The target is a PPC domain-containing protein from Thermotogae.

Target sequence: MIYREDERILFIRMDDGENFVENLEKVLREAGVTSGVIISGVGMLRDLEIGWFNVEKMVYEKEQISVPHELVSISGNISLLEGNPFPHMHVSHAGPSRALSGGHLFSGIVCNTVELFILKAPLLELKRVASKGFKALE

Starting binder sequence: VDDKYLTPRARILGAAASREVRRLNPDGKVSDLALYEQARDYLRRRGLPPTTAIRMRAIKLFRASQ

Predicted complex (target, then binder):
């Protein structure tokens, strides 16, 4: 894994077999990026854990996907949760069939590479407030 | 970010940048944007990388001293 930053952008390249979410959180801590926007991410992920929030049950319903999928898109934001940078991310992804699926990203392992670009917004000082069932952005 | 995640270098440089922004703003009447840019300019003049971690540390230390 490597990362670089300029005035506005944090660039991260992750390598095959790395833990995507854990490595992203590590970079955010080291770079001091606690508020920002994920503007682009491309590559491949395997061992995906994807969620859908069931509003009737007030819980996430999770799916595990072991086979490698193309990371077609990623949207997300960075905020502070209990003193730590917290990435809230939704992805779209496609496997061998090319069928598109997606949801809330809980975990994944990098396959081949992932190239991620984050717009830094450190002066916003965004925070997550723990509440019943989910964490709201303030 | 929590101080425990900062490198010793980032803590030292954040403190140095905080002293410079305090020198530039003796009355404390300054926006966070201005502090963020002043910390960048200080680090650039010293040939140091103006990272978000160092600059945000400088602002935190400046505000705590007010």
């Amino acid at each position: 894994m490597i990362y670089r930053e300029d005035e506005r952008i944090l660039f991260i390249r992750m390598d095959d077999g790395e833990n995507f979410v854990e490595n992203l959180e590590k970079v955010l801590r080291e770079a001091g990026v606690t508020s920002g926007v994920i503007i682009s991410g491309v590559g491949m992920l395997r061992d995906l854990e994807i969620g859908w929030f069931n509003v009737e049950k007030m819980v996430y319903e999770k799916e595990q996907i072991s086979v490698p999928h193309e990371l077609v898109s990623i949207s997300g934001n960075i905020s502070l949760l209990e003193g730590n940078p917290f990435p809230h991310m939704h992805v779209s992804h496609a496997g061998p069939s090319r069928a598109l699926s997606g949801g809330h990203l809980f975990s994944g392992i990098v396959c081949n590479t992932v190239e991620l670009f984050i717009l830094k917004a450190p002066l916003l000082e965004l925070k997550r407030v723990a509440s019943k069932g989910f964490k709201a952005l303030e | 970010v929590d101080d425990k995640y900062l490198t010793p270098r980032a803590r030292i440089l954040g403190a140095a940048a905080s002293r410079e922004v305090r020198r530039l703003n003796p009355d404390g009447k300054v926006s966070d944007l201005a502090l963020y840019e002043q910390a960048r300019d200080y680090l650039r003049r010293r040939g140091l990388p103006p990272t978000t971690a160092i600059r945000m540390r400088a602002i935190k230390l400046f505000r705590a001293s007010q």

All structures and binding outcomes here are computed predictions, and none comes from an experiment.

## Mutant 1: Y5F

Problem: What does Y5F do in the binder's opening loop?

Solution: Predicted affinity stays about the same, so the starting design remains the parent. Both rings rest against target R29. Removing the hydroxyl costs a hydrogen bond to target N84, which seems to contribute little.

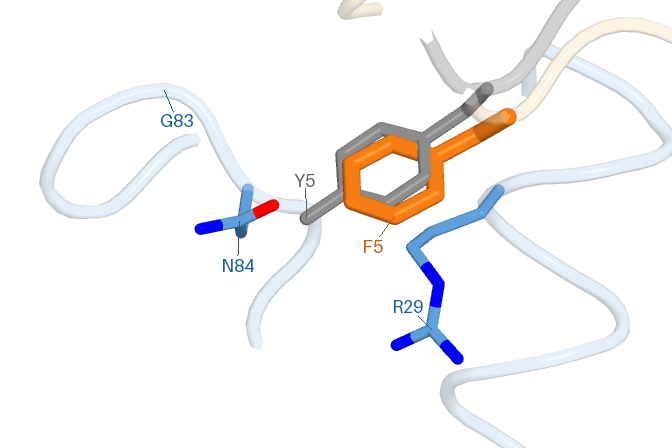
Y5F beside target R29, G83 and N84, with the old side chain gray, the new one orange and target residues blue. These views use one predicted model apiece and draw its polar contacts as dashes; only those that persist from model to model count as bonds in the text.

## Mutant 2: R55T

Problem: How does R55T, in binder helix 3, fare?

Solution: It is expected to reduce affinity and is dropped. Arginine forms a salt bridge with target E7, while the short, neutral threonine finds no lasting partner. New bridges from binder R44 and R63 to target E7 and E125, respectively, apparently fail to compensate.

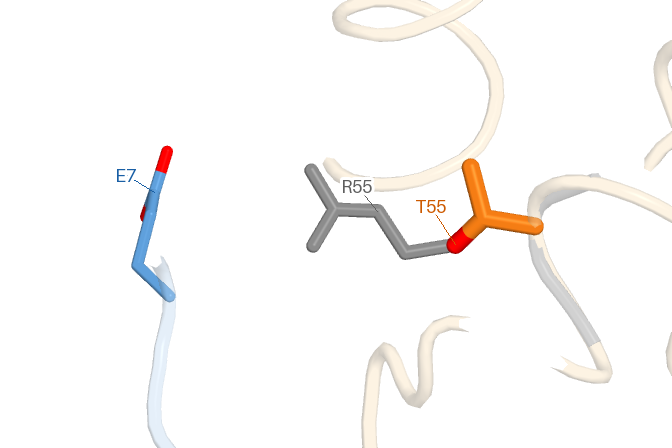
R55T near target E7.

## Mutant 3: T51A

Problem: What follows from T51A, in the loop before binder helix 3?

Solution: The modelled interface holds level, and the parent stays. Threonine leans on target E5, whereas alanine only grazes it, suggesting that this packing matters little by itself.

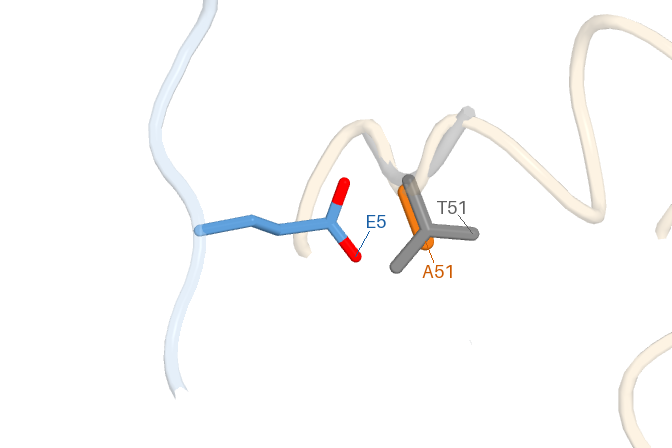
T51A near target E5.

## Mutant 4: A10V

Problem: Does A10V, in binder helix 1, make a difference?

Solution: The mutation is expected to enhance affinity, and this mutant becomes the parent. Neither residue keeps contact with the target. Elsewhere, binder D2 gains a backbone hydrogen bond with target G83, and binder Y5 loses its bond to target N84. Valine may reposition the opening loop, but the contacts establish no cause.

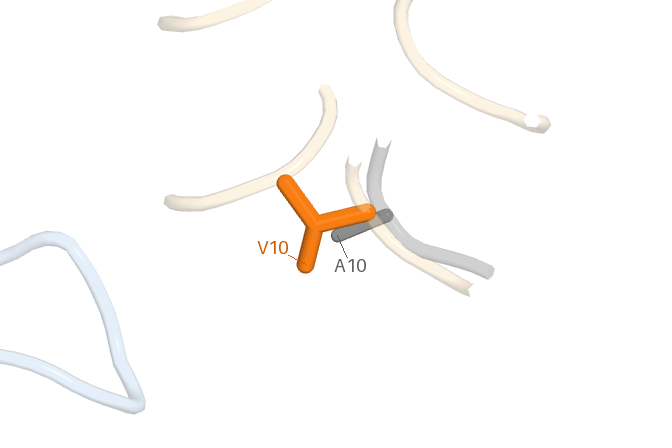
A10V, with no target residue close enough to show.

## Mutant 5: T52V

Problem: What happens with T52V, at the start of binder helix 3?

Solution: The modelled interface deteriorates sharply, and the parent is kept. Threonine hydrogen-bonds to target E5 and K120. Valine, similar in size but without a hydroxyl, only packs against target K120 and P122, and binder T51 and A53 lose packing too. The polar bonds probably anchor this helix end.

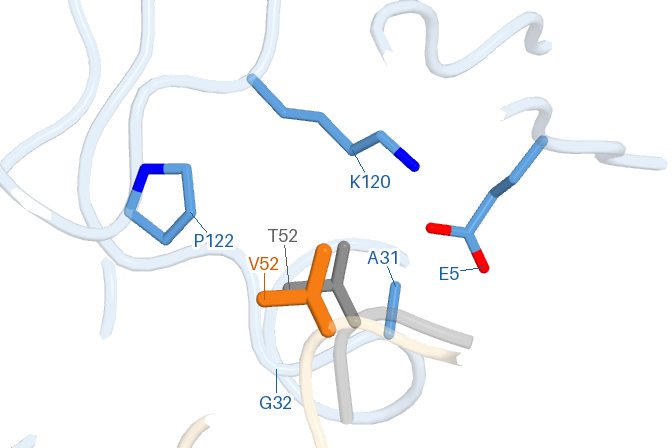
T52V among target E5, A31, G32, K120 and P122.

## Mutant 6: Y36R

Problem: What is the effect of Y36R in binder helix 2?

Solution: A large loss of affinity is predicted, so the mutation is discarded. Tyrosine lies against target P122 and L123, a nonpolar patch likely to suit a ring better than a charge. The mutant cannot be placed reliably, leaving its contacts unknown.

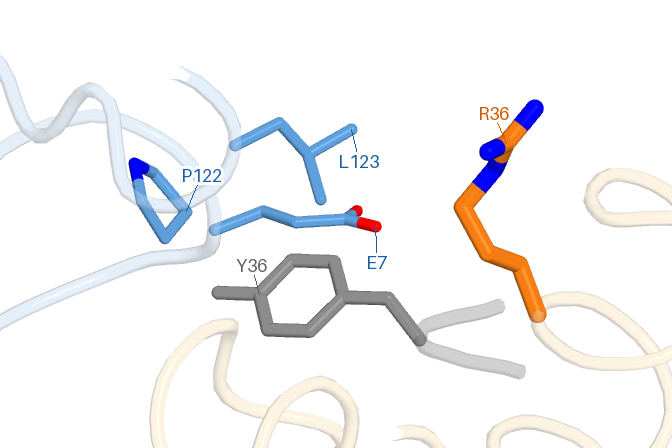
Y36R with target E7, P122 and L123.

## Mutant 7: T51P

Problem: How does the binder respond to T51P, just before helix 3?

Solution: Proline is expected to reduce affinity greatly and is not retained. The parent's threonine touches target E5, but the mutant's binding position is uncertain. Since alanine is tolerated, proline's rigid backbone is a likelier cause than lost packing.

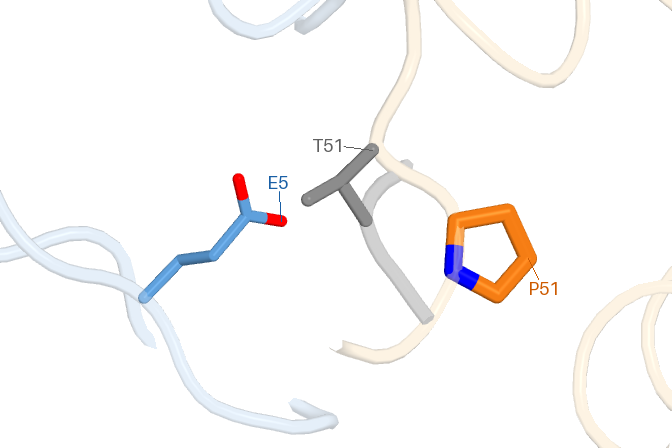
T51P near target E5, with the mutant laid onto the parent's pose.

## Mutant 8: Y36L

Problem: What does Y36L do in binder helix 2?

Solution: The modelled interface deteriorates severely, and tyrosine stays. Leucine keeps the contact with target L123, but both it and binder T52 lose target P122. Hydrophobicity alone seems insufficient; the broad ring may be needed to span the patch.

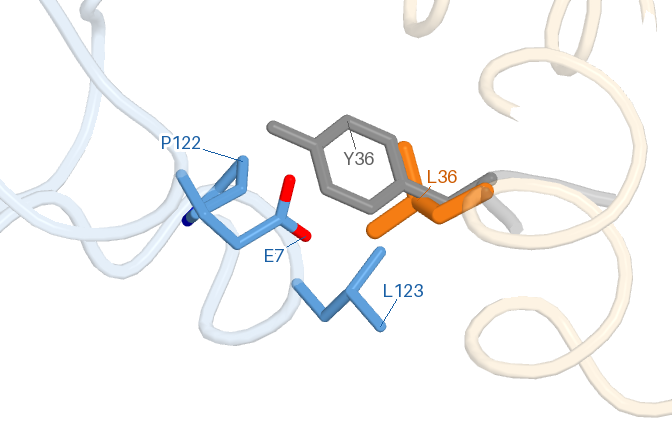
Y36L with target E7, P122 and L123.

## Mutant 9: R55K

Problem: R55K keeps the positive charge in binder helix 3. What results?

Solution: Predicted affinity falls, so arginine remains. Lysine does not sustain the salt bridge to target E7, although binder R44 and R63 form the same bridges as with threonine. Arginine's reach and forked guanidinium group probably matter beyond its charge.

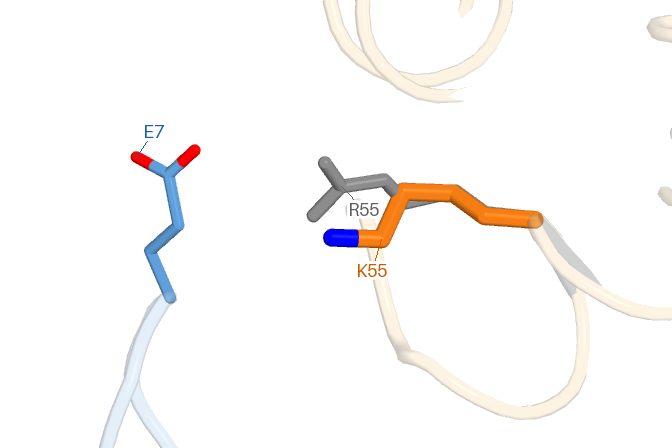
R55K near target E7.

## Mutant 10: Y5F

Problem: With A10V in place, how does Y5F affect the binder?

Solution: Little change in affinity is expected, and the parent stands. Either ring lies against target R29, and this parent already lacks the tyrosine's bond to target N84. The backbone bond between binder D2 and target G83 disappears at no evident cost, so it is unlikely to explain the A10V result alone.

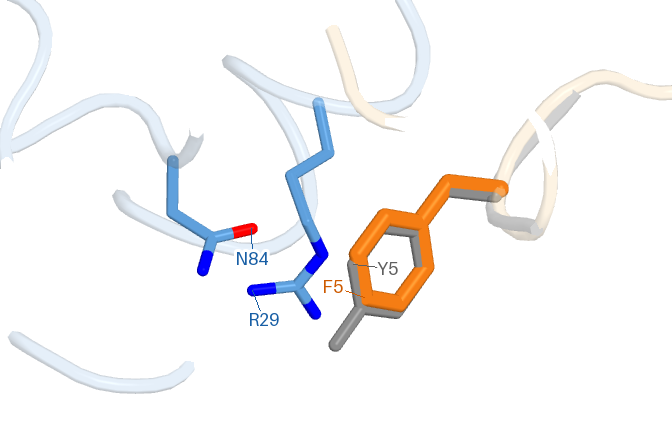
Y5F beside target R29 and N84.

## Mutant 11: M56W

Problem: What comes of M56W in binder helix 3?

Solution: This mutation is expected to reduce affinity substantially and is set aside. Methionine nestles against target P122 and L123, while tryptophan meets L123 and E125 instead. The bulky, rigid ring may not fit where the flexible chain does.

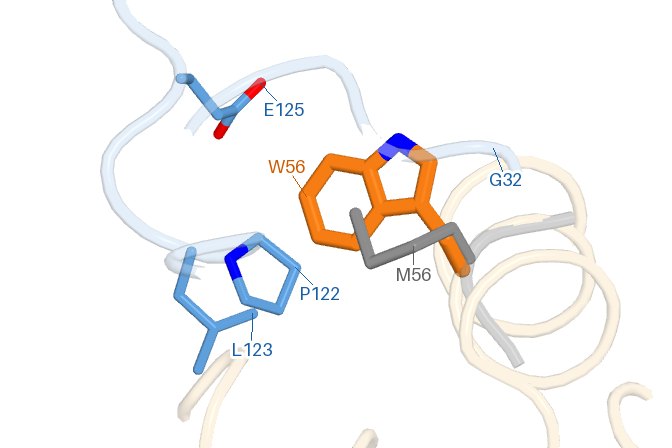
M56W among target G32, P122, L123 and E125.

## Mutant 12: T51E

Problem: How does the binder loop mutation T51E compare with the parent?

Solution: The modelled interface deteriorates greatly, and threonine is kept. Glutamate loses the contact with target E5, the binder shifts, and the salt bridge from binder R40 to target E7 breaks. Repulsion from these target glutamates is a plausible reason.

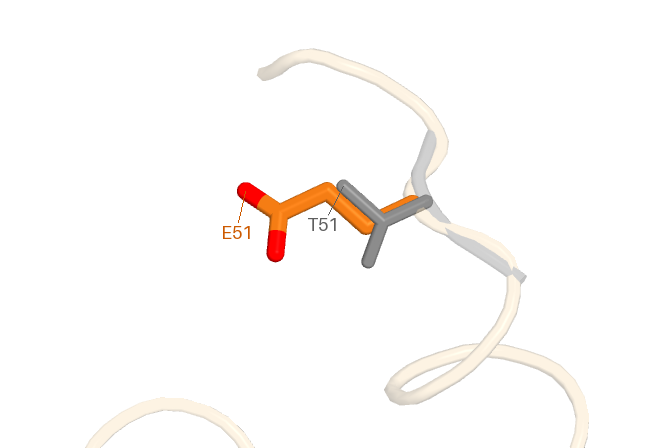
T51E, with the parent laid onto the new pose and no target residue close enough to show.

## Mutant 13: A53F

Problem: What does A53F change, early in binder helix 3?

Solution: Predicted affinity drops steeply, so the parent is unchanged. Alanine sits against target A31, their backbones hydrogen-bonded. Phenylalanine trades this for contact with target G32 and T34, and the backbone bond between binder T52 and target E5 also goes. A small side chain probably lets the chains approach closely.

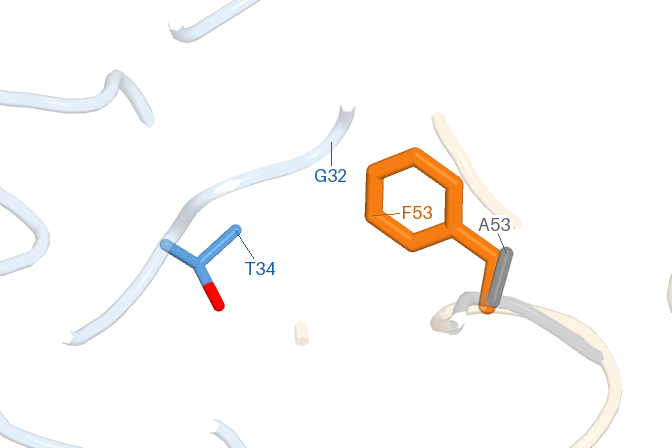
A53F near target G32 and T34, with the parent laid onto the new pose.

## Mutant 14: D32L

Problem: What is the outcome of D32L in binder helix 2?

Solution: The modelled interface improves, making this mutant the parent. Aspartate holds a negative charge near target E125, whereas leucine packs against target L123 and E125. Binder R63 also gains a salt bridge to E125, though binder M56 loses touch with L123. Relief of repulsion and new packing may both contribute.

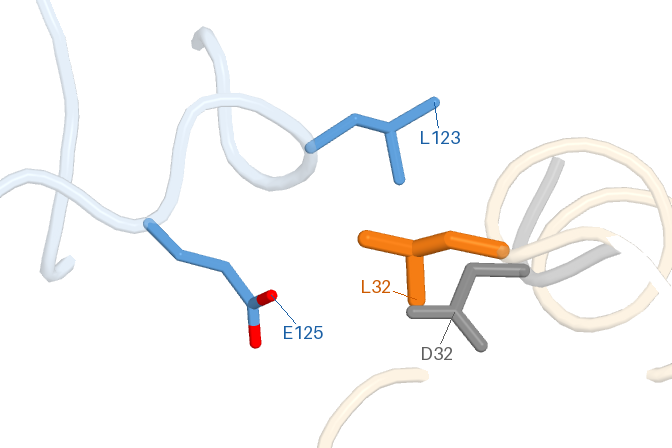
D32L beside target L123 and E125.

## Mutant 15: R55H

Problem: How does R55H in binder helix 3 affect this parent?

Solution: It is expected to reduce affinity sharply and is left behind. Histidine, shorter and mostly neutral, loses the salt bridge to target E7, and binder R44 again takes up that partner. Binder T51 and M56 also lose their packing against target E5 and P122, respectively, which may add to the cost.

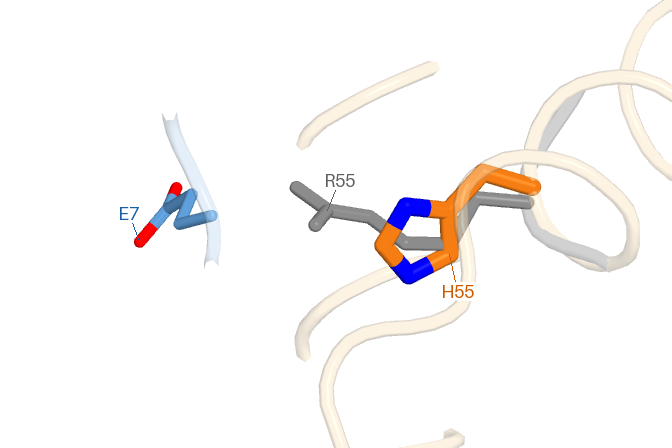
R55H near target E7.

## Mutant 16: L33M

Problem: What happens with L33M in binder helix 2?

Solution: Predicted affinity is essentially unchanged, and leucine stays. Both side chains rest on target L123, suggesting that either nonpolar shape serves.

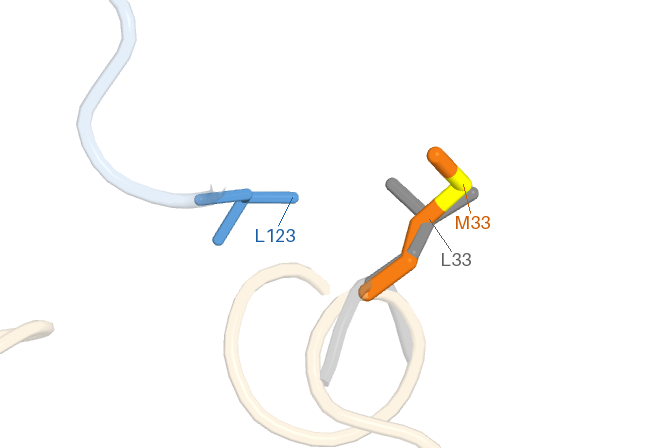
L33M beside target L123.

## What the target wants

The best design is mutant 14, which carries A10V and D32L. Its interface is modelled with confidence, and its predicted binding is far better than that of the starting design.

Final sequence: VDDKYLTPRVRILGAAASREVRRLNPDGKVSLLALYEQARDYLRRRGLPPTTAIRMRAIKLFRASQ

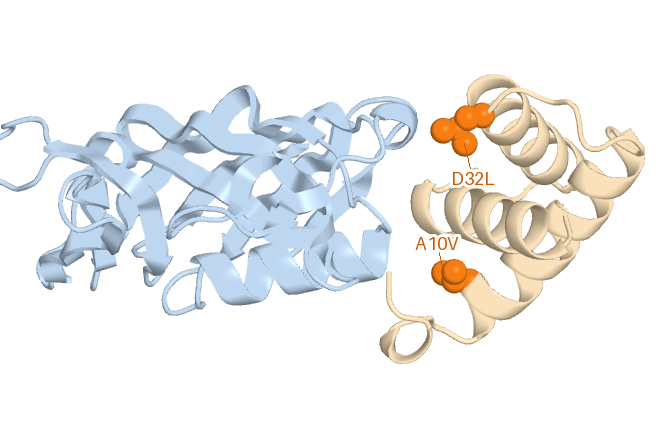
The final complex, with the target pale blue, the binder pale orange and the side chains changed by A10V and D32L as orange spheres.

The predictions favor nonpolar cover over target P122 and L123. On the binder, that means tyrosine at 36 rather than leucine or arginine, methionine at 56 rather than tryptophan, and leucine or methionine at 33. At binder position 32, next to target E125, leucine is preferred to aspartate.

Around this patch, they favor specific polar partners. Binder R40 and R55 pair with target E7, and binder R63 with target E125; threonine, lysine and histidine all fall short at 55. Binder T52 supplies hydrogen bonds to target E5 and K120, and the small binder A53 appears to permit a backbone bond to target A31, so valine at 52 and bulk at 53 are best avoided.

Elsewhere on the binder, position 51 accepts threonine or alanine but not proline or glutamate, and position 5 takes tyrosine or phenylalanine against target R29. Valine is favored over alanine at binder position 10, showing that a residue with no lasting target contact can still affect predicted affinity.